# Reading the interface of a minibinder against an HxlR-type protein

The target was an HTH hxlR-type domain-containing protein, a member of a family of helix-turn-helix DNA-binding proteins.

Target sequence, possibly a single domain: MADHGEAICRQVDDGMTRVFELFGKRWTGLIVATLMPGPVHFADLRRAIPGISERMLSDRLMELASTGLLIREVDAGPPLRVSYRLTEAGLALESALKELGRWAETYLADGGQCPDRFRK

The site had two parts. A helical region presented Arg46, Arg47, Glu54 and Arg55 alongside Phe42, Ala43, Ser58 and Met62. Next to it, strands and their connecting loop offered the nonpolar Val74, Pro79, Leu80 and Val82, together with Arg81 and Tyr84. The binder was a helical miniprotein of 83 residues.

Starting binder: PEYTDDEDDAVHFYIIIYEALKNGETEQYPGFEKFIKENAEKIIEIFEKHKDDEEDLPEEDYQELVSLAELAEKEAAEYLAAQ

Predicted complex (target, then binder):
């Protein structure tokens, strides 16, 4: 099906488009969330995200570093260690990620466990 | 998943070097310049075979990269000692 000049006036903000170009990729949101508490060595980060391959984690980290959301630090050692921490720009995502987490806990987990239940 | 933390970090570093070599950006790793010059062809060879793979490297390629880690650390230590 070709896009035959469908006149859609819906507006996708350029900022939102860039957000989902980044966060629409598998693993990216979890990587950022894992780094929120503080710096993490590569191996610990990989362990924290079950199922991610070394190549996939490396690719996502390189992309995130290129966008200015995290900083790579290489310690020649011995042993050689590579660690990551969020920049100010990366840390600014904290409130958004917390809100998504709260939303997911309310609406996606088991259907019956809602944080607001404890307010009753 | 079954490799040591040091091995994982080292292989990750080599992926970083592979991408830097593709972009001509190797000066950002002081202490590794000699290692990169001497091993660039090997690093490129290994990762070019798997450039489209999203999975971990085959065991034999992974072990080859792990064996390079000792050399890289020795060269970095020599660089730091010469400072």
């Amino acid at each position: 099906m070709a896009d035959h000049g469908e006149a859609i006036c819906r507006q996708v903000d350029d900022g939102m488009t860039r957000v989902f170009e980044l966060f629409g990729k598998r693993w990216t949101g979890l990587i950022v969330a894992t780094l929120m508490p503080g710096p993490v060595h590569f191996a610990d980060l990989r362990r924290a995200i079950p199922g991610i391959s070394e190549r996939m984690l490396s690719d996502r980290l390189m992309e995130l570093a290129s966008t200015g959301l995290l900083i790579r630090e290489v310690d020649a050692g011995p042993p050689l260690r590579v660690s990551y921490r969020l920049t100010e720009a990366g840390l600014a995502l904290e409130s958004a990620l917390k809100e998504l987490g709260r939303w997911a806990e309310t609406y996606l987990a088991d259907g019956g466990q809602c944080p607001d239940r404890f307010r009753k | 998943p079954e490799y040591t933390d040091d091995e994982d970090d080292a292989v990750h570093f080599y992926i970083i070097i592979y991408e830097a070599l593709k972009n001509g950006e190797t000066e950002q790793y002081p202490g590794f310049e000699k290692f990169i010059k001497e091993n660039a062809e090997k690093i490129i060879e290994i990762f070019e075979k798997h450039k489209d793979d999203e999975e971990d490297l085959p065991e034999e390629d992974y072990q080859e990269l792990v064996s390079l880690a000792e050399l890289a650390e020795k060269e970095a230590a020599e660089y730091l000692a010469a400072q």

Each mutant was made from, and compared with, the best design at that point, which we will call the reference. All structures and outcomes here were computed, and none was measured.

## 1. D8M

We begin in the binder's first helix, where D8M left the ranking about where it was. Asp8 had formed a salt bridge with target Arg46 and rested against Phe42 and Ala43, but it also sat near the negative charge of target Glu54. Methionine kept only the Ala43 contact, and binder Glu19 lost its salt bridge to target Arg55. Relief from repulsion may have offset the lost attractions. The starting design remained the reference.

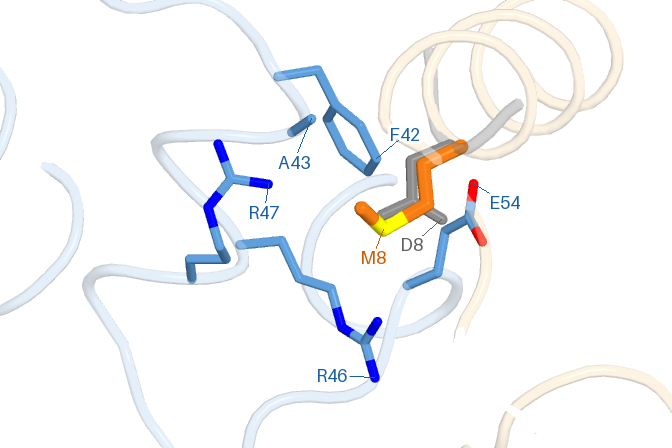
D8M, with the old side chain in gray, the new one in orange, and target Phe42, Ala43, Arg46, Arg47 and Glu54 in blue. These views use one predicted model apiece and draw its polar contacts as dashes; the text counts only contacts that most of the models share.

## 2. F47V

F47V, in the second helix, scored below the reference and was dropped. Both phenylalanine and valine only grazed target Arg55. Elsewhere, binder Glu19 lost its salt bridge to that arginine, while binder Ile15 and Leu57 picked up contacts. These shifts gave no clear explanation, although a smaller side chain may have supported the binder's own fold less well.

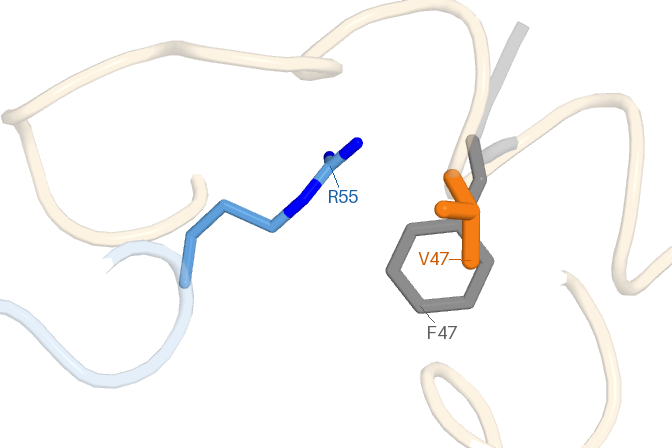
F47V beside target Arg55.

## 3. D9I

Back in the first helix, D9I was predicted to weaken binding greatly. Consider what Asp9 had been doing: it hydrogen-bonded to the backbone of target Ala43 and Val82 and formed a salt bridge with Arg81, linking both parts of the site. Isoleucine offered neither a charge nor a side-chain hydrogen-bond acceptor, which probably explained why this mutant could not be placed on the target with confidence. Asp9 stayed.

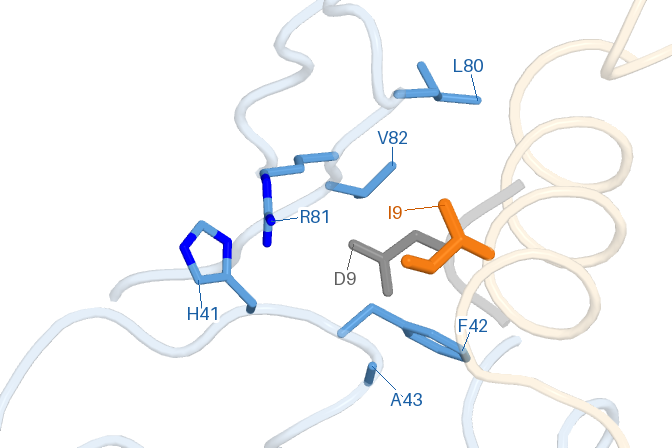
D9I among target residues including Ala43, Arg81 and Val82.

## 4. D6E

With D6E, near the start of the first helix, the modelled interaction got stronger. Asp6 had leaned on target Pro79 alone, whereas glutamate lay against both Pro79 and Arg81. The charge was unchanged, so the likely benefit was reach, with one extra methylene letting the side chain cover more of the target's surface. This mutant became the reference.

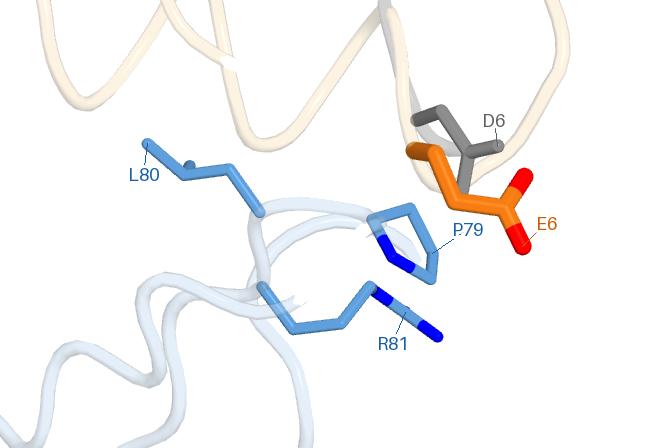
D6E with target Pro79, Leu80 and Arg81.

## 5. D9E/I15N

Two mutations in the first helix, D9E/I15N, together ranked level with the reference. Glu9 kept the hydrogen bonds to the backbone of target Ala43 and Val82 and added one to Phe42, but lost the Arg81 salt bridge. At binder position 15, isoleucine's contacts with target Arg55 and Ser58 gave way to an asparagine that hydrogen-bonded to target Glu54 and touched Met62. This mutant alone could not tell two neutral changes from two that cancelled. Neither was kept.

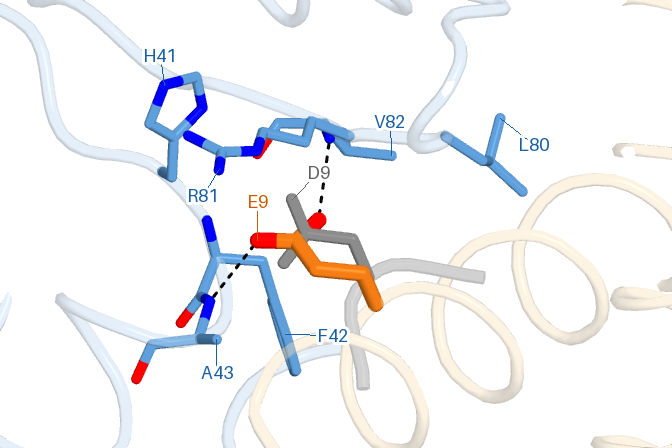
The D9E mutation with target residues including Phe42, Ala43, Arg81 and Val82.

## 6. D8M

On the reference carrying Glu6, D8M again made no appreciable difference to the ranking. This time methionine lay against target Arg46 as well as Ala43, replacing aspartate's salt bridge with packing and removing the repulsion from target Glu54. Binder Val11 and His12 lost their contacts with that glutamate. The exchange appeared to be an even one, and the reference stood.

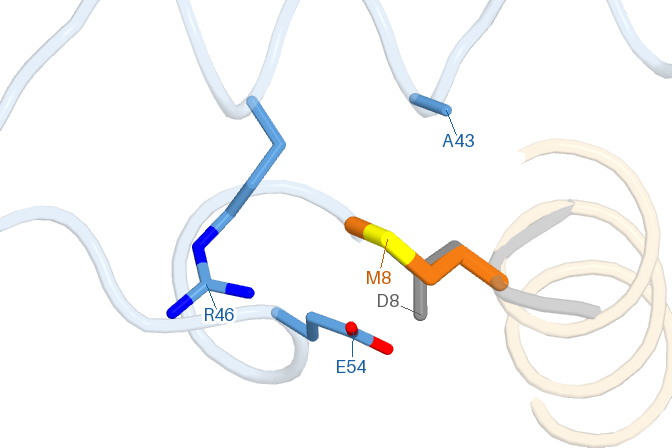
D8M with target Ala43, Arg46 and Glu54.

## 7. L80K

L80K, late in the binder's third helix, scored about the same and was not carried forward. Leucine had only brushed target Gly77, and lysine did little more, skimming Asp75 and Gly77 without forming a salt bridge. Binder Tyr29 lost its contact with target Val74 at no evident cost. This position seemed too peripheral for its charge to matter much.

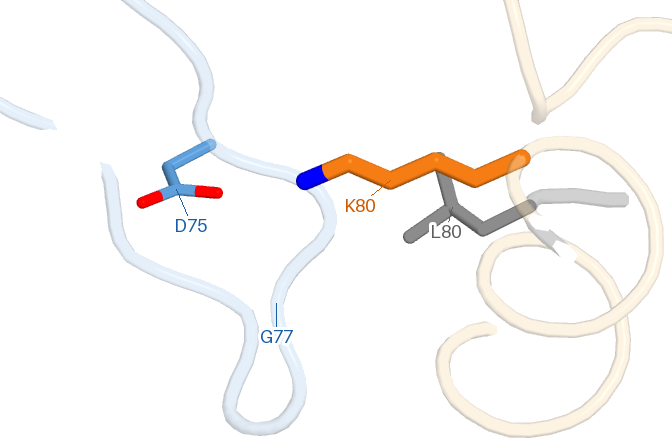
The binder's L80K mutation near target Asp75 and Gly77.

## 8. D5M

D5M, early in the first helix, ranked far lower. Asp5 had rested on target Ala43 and formed a salt bridge with Arg47, despite the nearby negative charge of Asp44. Methionine kept none of this and made only glancing contact with target Pro79, while binder Tyr62 lost its hold on target Glu54. Notice that the same substitution had been tolerated at position 8. The Arg47 salt bridge plausibly mattered more for seating the helix, and Asp5 was retained.

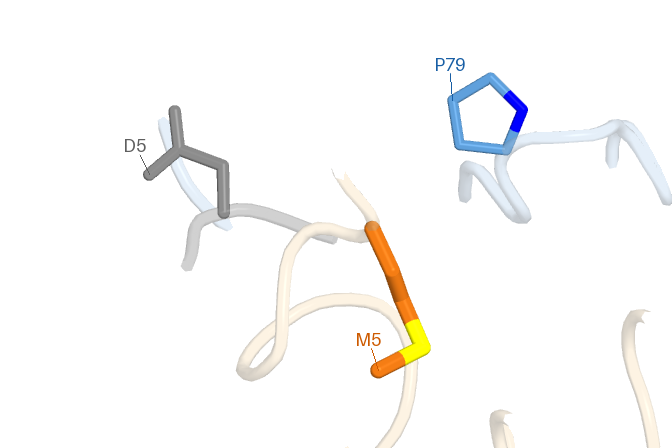
D5M near target Pro79, with the old binder laid onto the new pose.

## 9. D9E

On its own, D9E ranked worse than the reference and was set aside. As in the double mutant, glutamate hydrogen-bonded to the backbone of target Phe42, Ala43 and Val82 but gave up the Arg81 salt bridge. Binder Tyr62 also lost target Glu54, and binder Glu73 lost Pro79. The longer side chain may have nudged the binder out of position. Looking back, this suggested that I15N had compensated for D9E in mutant 5.

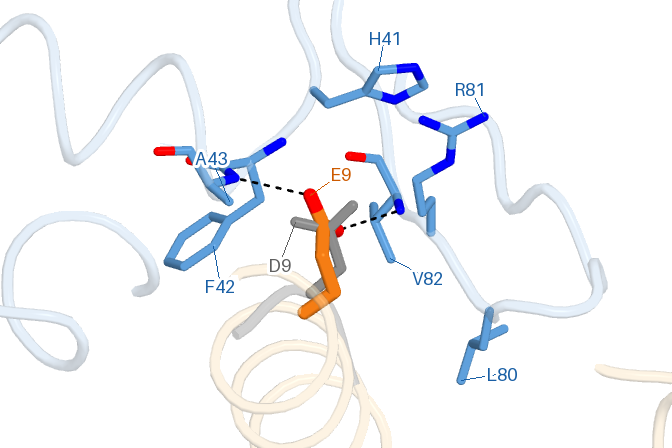
D9E amid target residues including Phe42, Ala43, Arg81 and Val82.

## 10. D9F

An aromatic ring at the same position, D9F, scored far below the reference. No reliable bound arrangement emerged, so there were no new contacts to inspect. Like isoleucine, phenylalanine could not replace aspartate's bonds to the target backbone or its pairing with target Arg81. Together, the substitutions suggested that this spot called for a carboxylate, preferably on a short side chain. Asp9 remained.

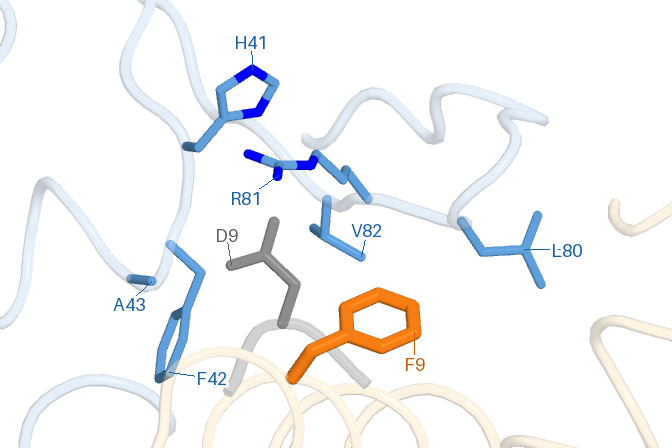
D9F with target residues including Ala43, Arg81 and Val82.

## 11. I15D

Farther along the first helix, I15D was predicted to strengthen binding. Isoleucine had simply lain against target Arg55 and Ser58. Aspartate answered their chemistry, forming a salt bridge with the arginine and a hydrogen bond with the serine, and it touched Met62 too. Binder Leu57 also settled against Arg55, although binder Asp8 lost its salt bridge to target Arg46.

A polar side chain apparently suited these polar neighbors, which fitted the benefit inferred for asparagine. The new reference carried D6E/I15D.

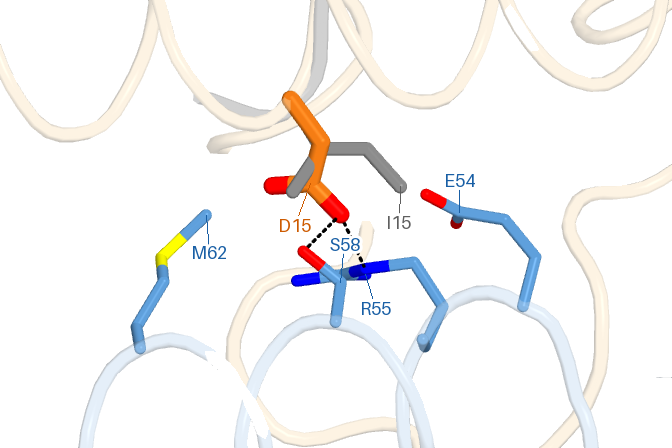
I15D with target Glu54, Arg55, Ser58 and Met62.

## 12. E27D

E27D, in the loop after the first helix, ranked neither higher nor lower. Neither glutamate nor aspartate made a lasting contact with the target. Shortening a side chain away from the interface, with its charge preserved, presumably changed little that the target could sense. The reference kept Glu27.

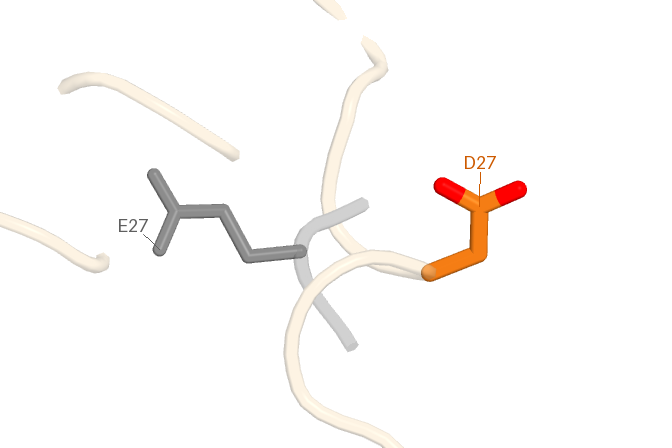
E27D, with the old binder laid onto the new pose and no target residue close enough to draw.

## 13. E6D

Returning position 6 to aspartate with E6D made the modelled interaction weaker. Glu6 had lain against target Pro79 and Arg81. Aspartate kept Pro79 and traded the packing on Arg81 for a salt bridge, and binder Asp8 regained its bridge to target Arg46. Extra salt bridges were therefore no guarantee of a higher rank. Both directions of this swap favored glutamate, probably for the way it fitted along Arg81, and Glu6 stayed.

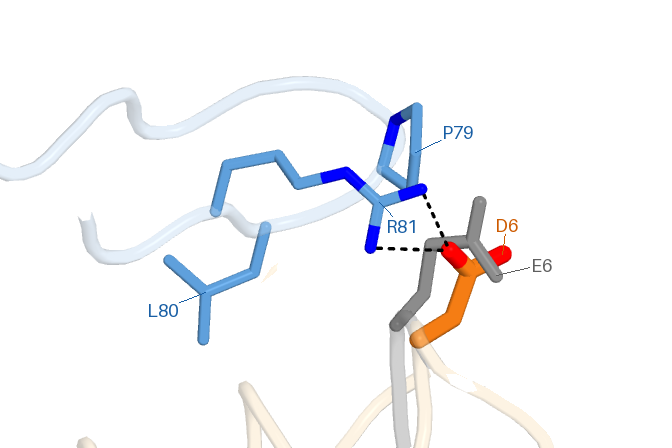
E6D beside target Pro79, Leu80 and Arg81.

## 14. D53E

D53E, in the loop after the second helix, left predicted binding essentially unchanged. Aspartate had been at the fringe of target Arg55, and glutamate remained there. Added length produced no new interaction at this position, and the mutation was not retained.

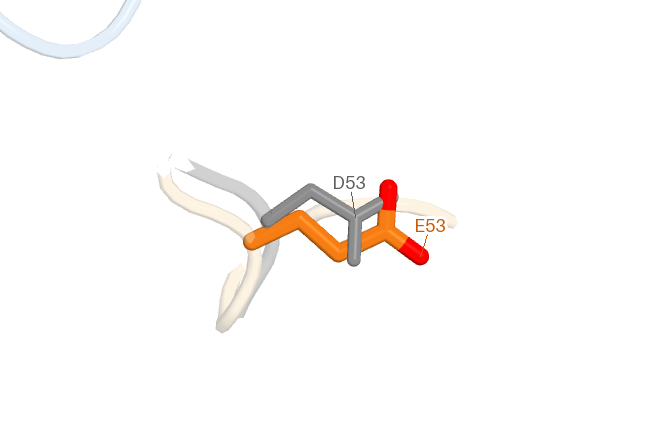
D53E, with no target residue near enough to be shown.

## 15. E73L

In the third helix, E73L ranked far worse. Glu73 had touched target Pro79 and hydrogen-bonded to the backbone of target Leu80. Leucine could lie against that leucine, but it lost both original interactions. A loop with nonpolar side chains still has a polar backbone, and leaving that backbone without its partner was the likely cost. The reference kept Glu73.

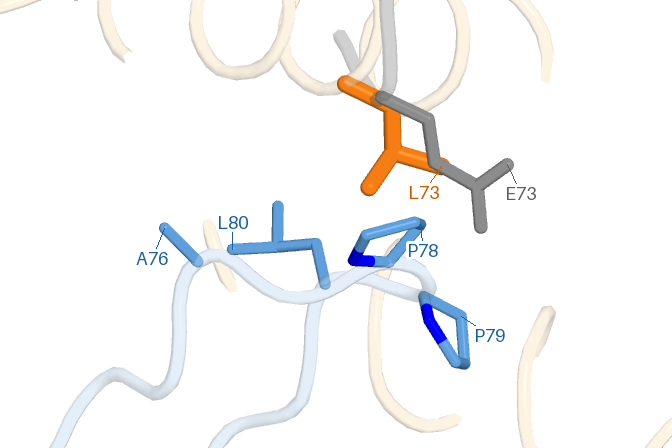
E73L with target Ala76, Pro78, Pro79 and Leu80.

## 16. D8M/G31E

The pair D8M/G31E scored above the reference. In the first helix, Asp8 had by now only a slight touch on target Phe42, Ala43 and Arg46, whereas methionine settled against Ala43 and Arg46. In the following loop, Gly31 had made no steady contact, and glutamate just reached target Ala76. Elsewhere, binder Tyr62 gained a hydrogen bond to target Glu54, and binder Glu73 gained contacts with target Pro78 and Leu80.

Which mutation was responsible? D8M had been neutral twice, but on references where it removed a salt bridge, and G31E was never tried alone. Either or both could have contributed, and both passed into the new reference.

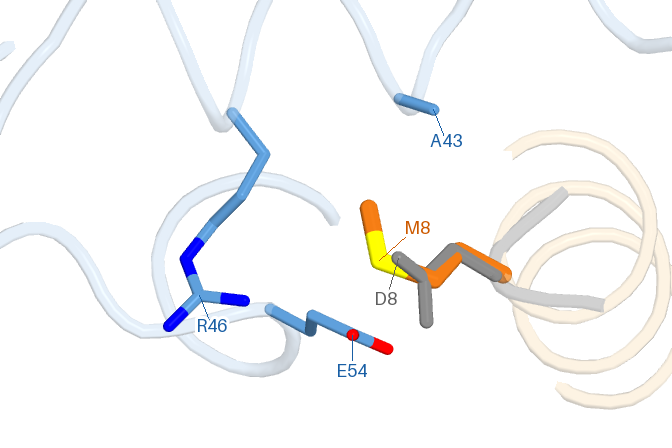
The D8M mutation with target Ala43, Arg46 and Glu54.

## 17. A72G

A72G, in the third helix, scored on a par with the reference. Removing the methyl group ended a faint contact with target Leu80. Binder Glu73 stopped packing against target Pro78 and Pro79 but kept its hydrogen bond, while binder Glu31 came to rest on target Ala76. These small changes may have balanced out, and Ala72 was kept.

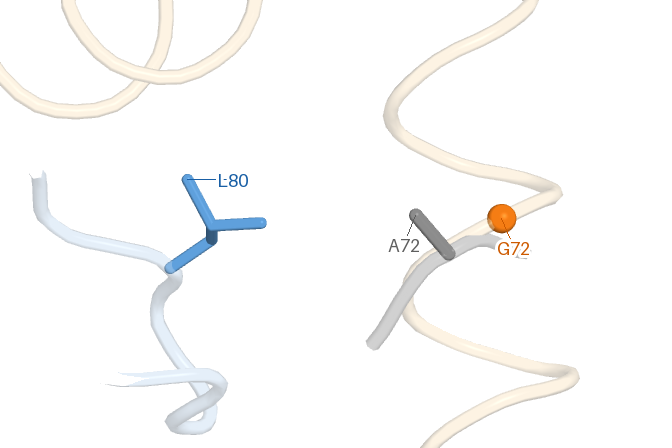
A72G next to target Leu80.

## 18. E19Q

Removing a charge from the first helix with E19Q did not noticeably move the ranking. Glutamate and glutamine both lay against target Met62. Glu19 had no salt bridge to the target in this reference, so a neutral side chain of similar shape could apparently do the same job. The reference was unchanged.

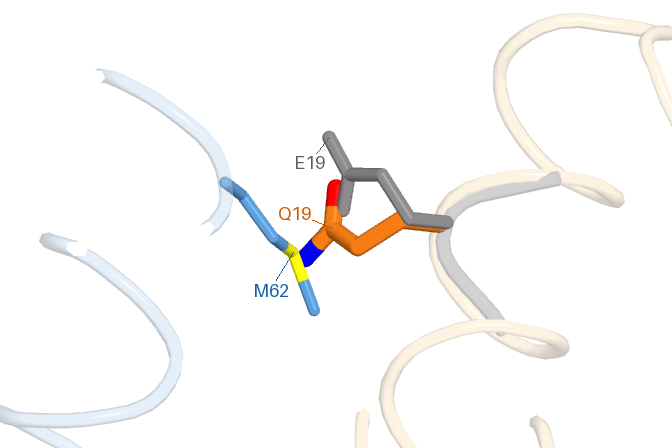
E19Q beside target Met62.

## What this target wanted from a binder

The best design overall was mutant 16, which carried D6E/D8M/I15D/G31E. It ranked far above the start, and its interface was predicted with confidence.

Final binder: PEYTDEEMDAVHFYDIIYEALKNGETEQYPEFEKFIKENAEKIIEIFEKHKDDEEDLPEEDYQELVSLAELAEKEAAEYLAAQ

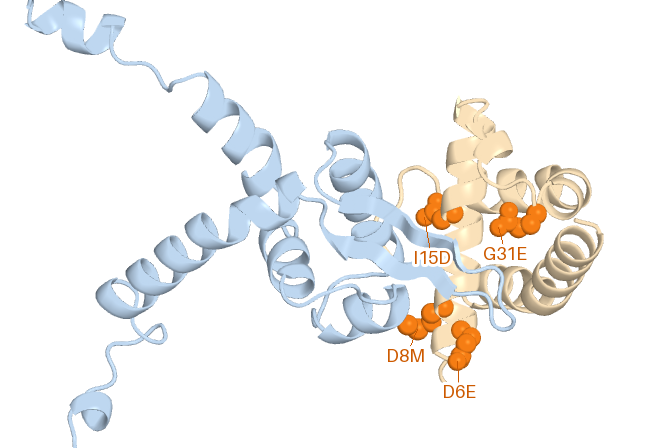
The whole final complex, with the target in pale blue, the binder in pale orange and the side chains of D6E/D8M/I15D/G31E as orange spheres.

The binder's first helix carried most of the interface, and there the predictions favored precisely placed acidic side chains. Binder Asp9 joined the target backbone at Ala43 and Val82 while pairing with Arg81. Binder Asp5 met target Arg47, and binder Asp15 met target Arg55 and Ser58. From the third helix, Glu73 held the backbone of target Leu80. Length counted as well as charge, with aspartate preferred at position 9 and glutamate at position 6. The predictions also favored phenylalanine over valine at position 47, and Met8 with Glu31 as a pair.

Binder His12 hydrogen-bonded to target Ser58 and Tyr84, binder Phe13 and Phe32 covered the nonpolar patch around target Leu80, and binder Asp56 paired with target Arg46. These positions were never varied, so their preferences remained open. The substitutions tried at binder positions 19, 27, 53, 72 and 80 made little difference.

The change to avoid, according to the predictions, was a hydrophobic replacement at binder position 5, 9 or 73. They favored keeping those carboxylates, and matching each side chain's length and polarity to the target groups directly opposite.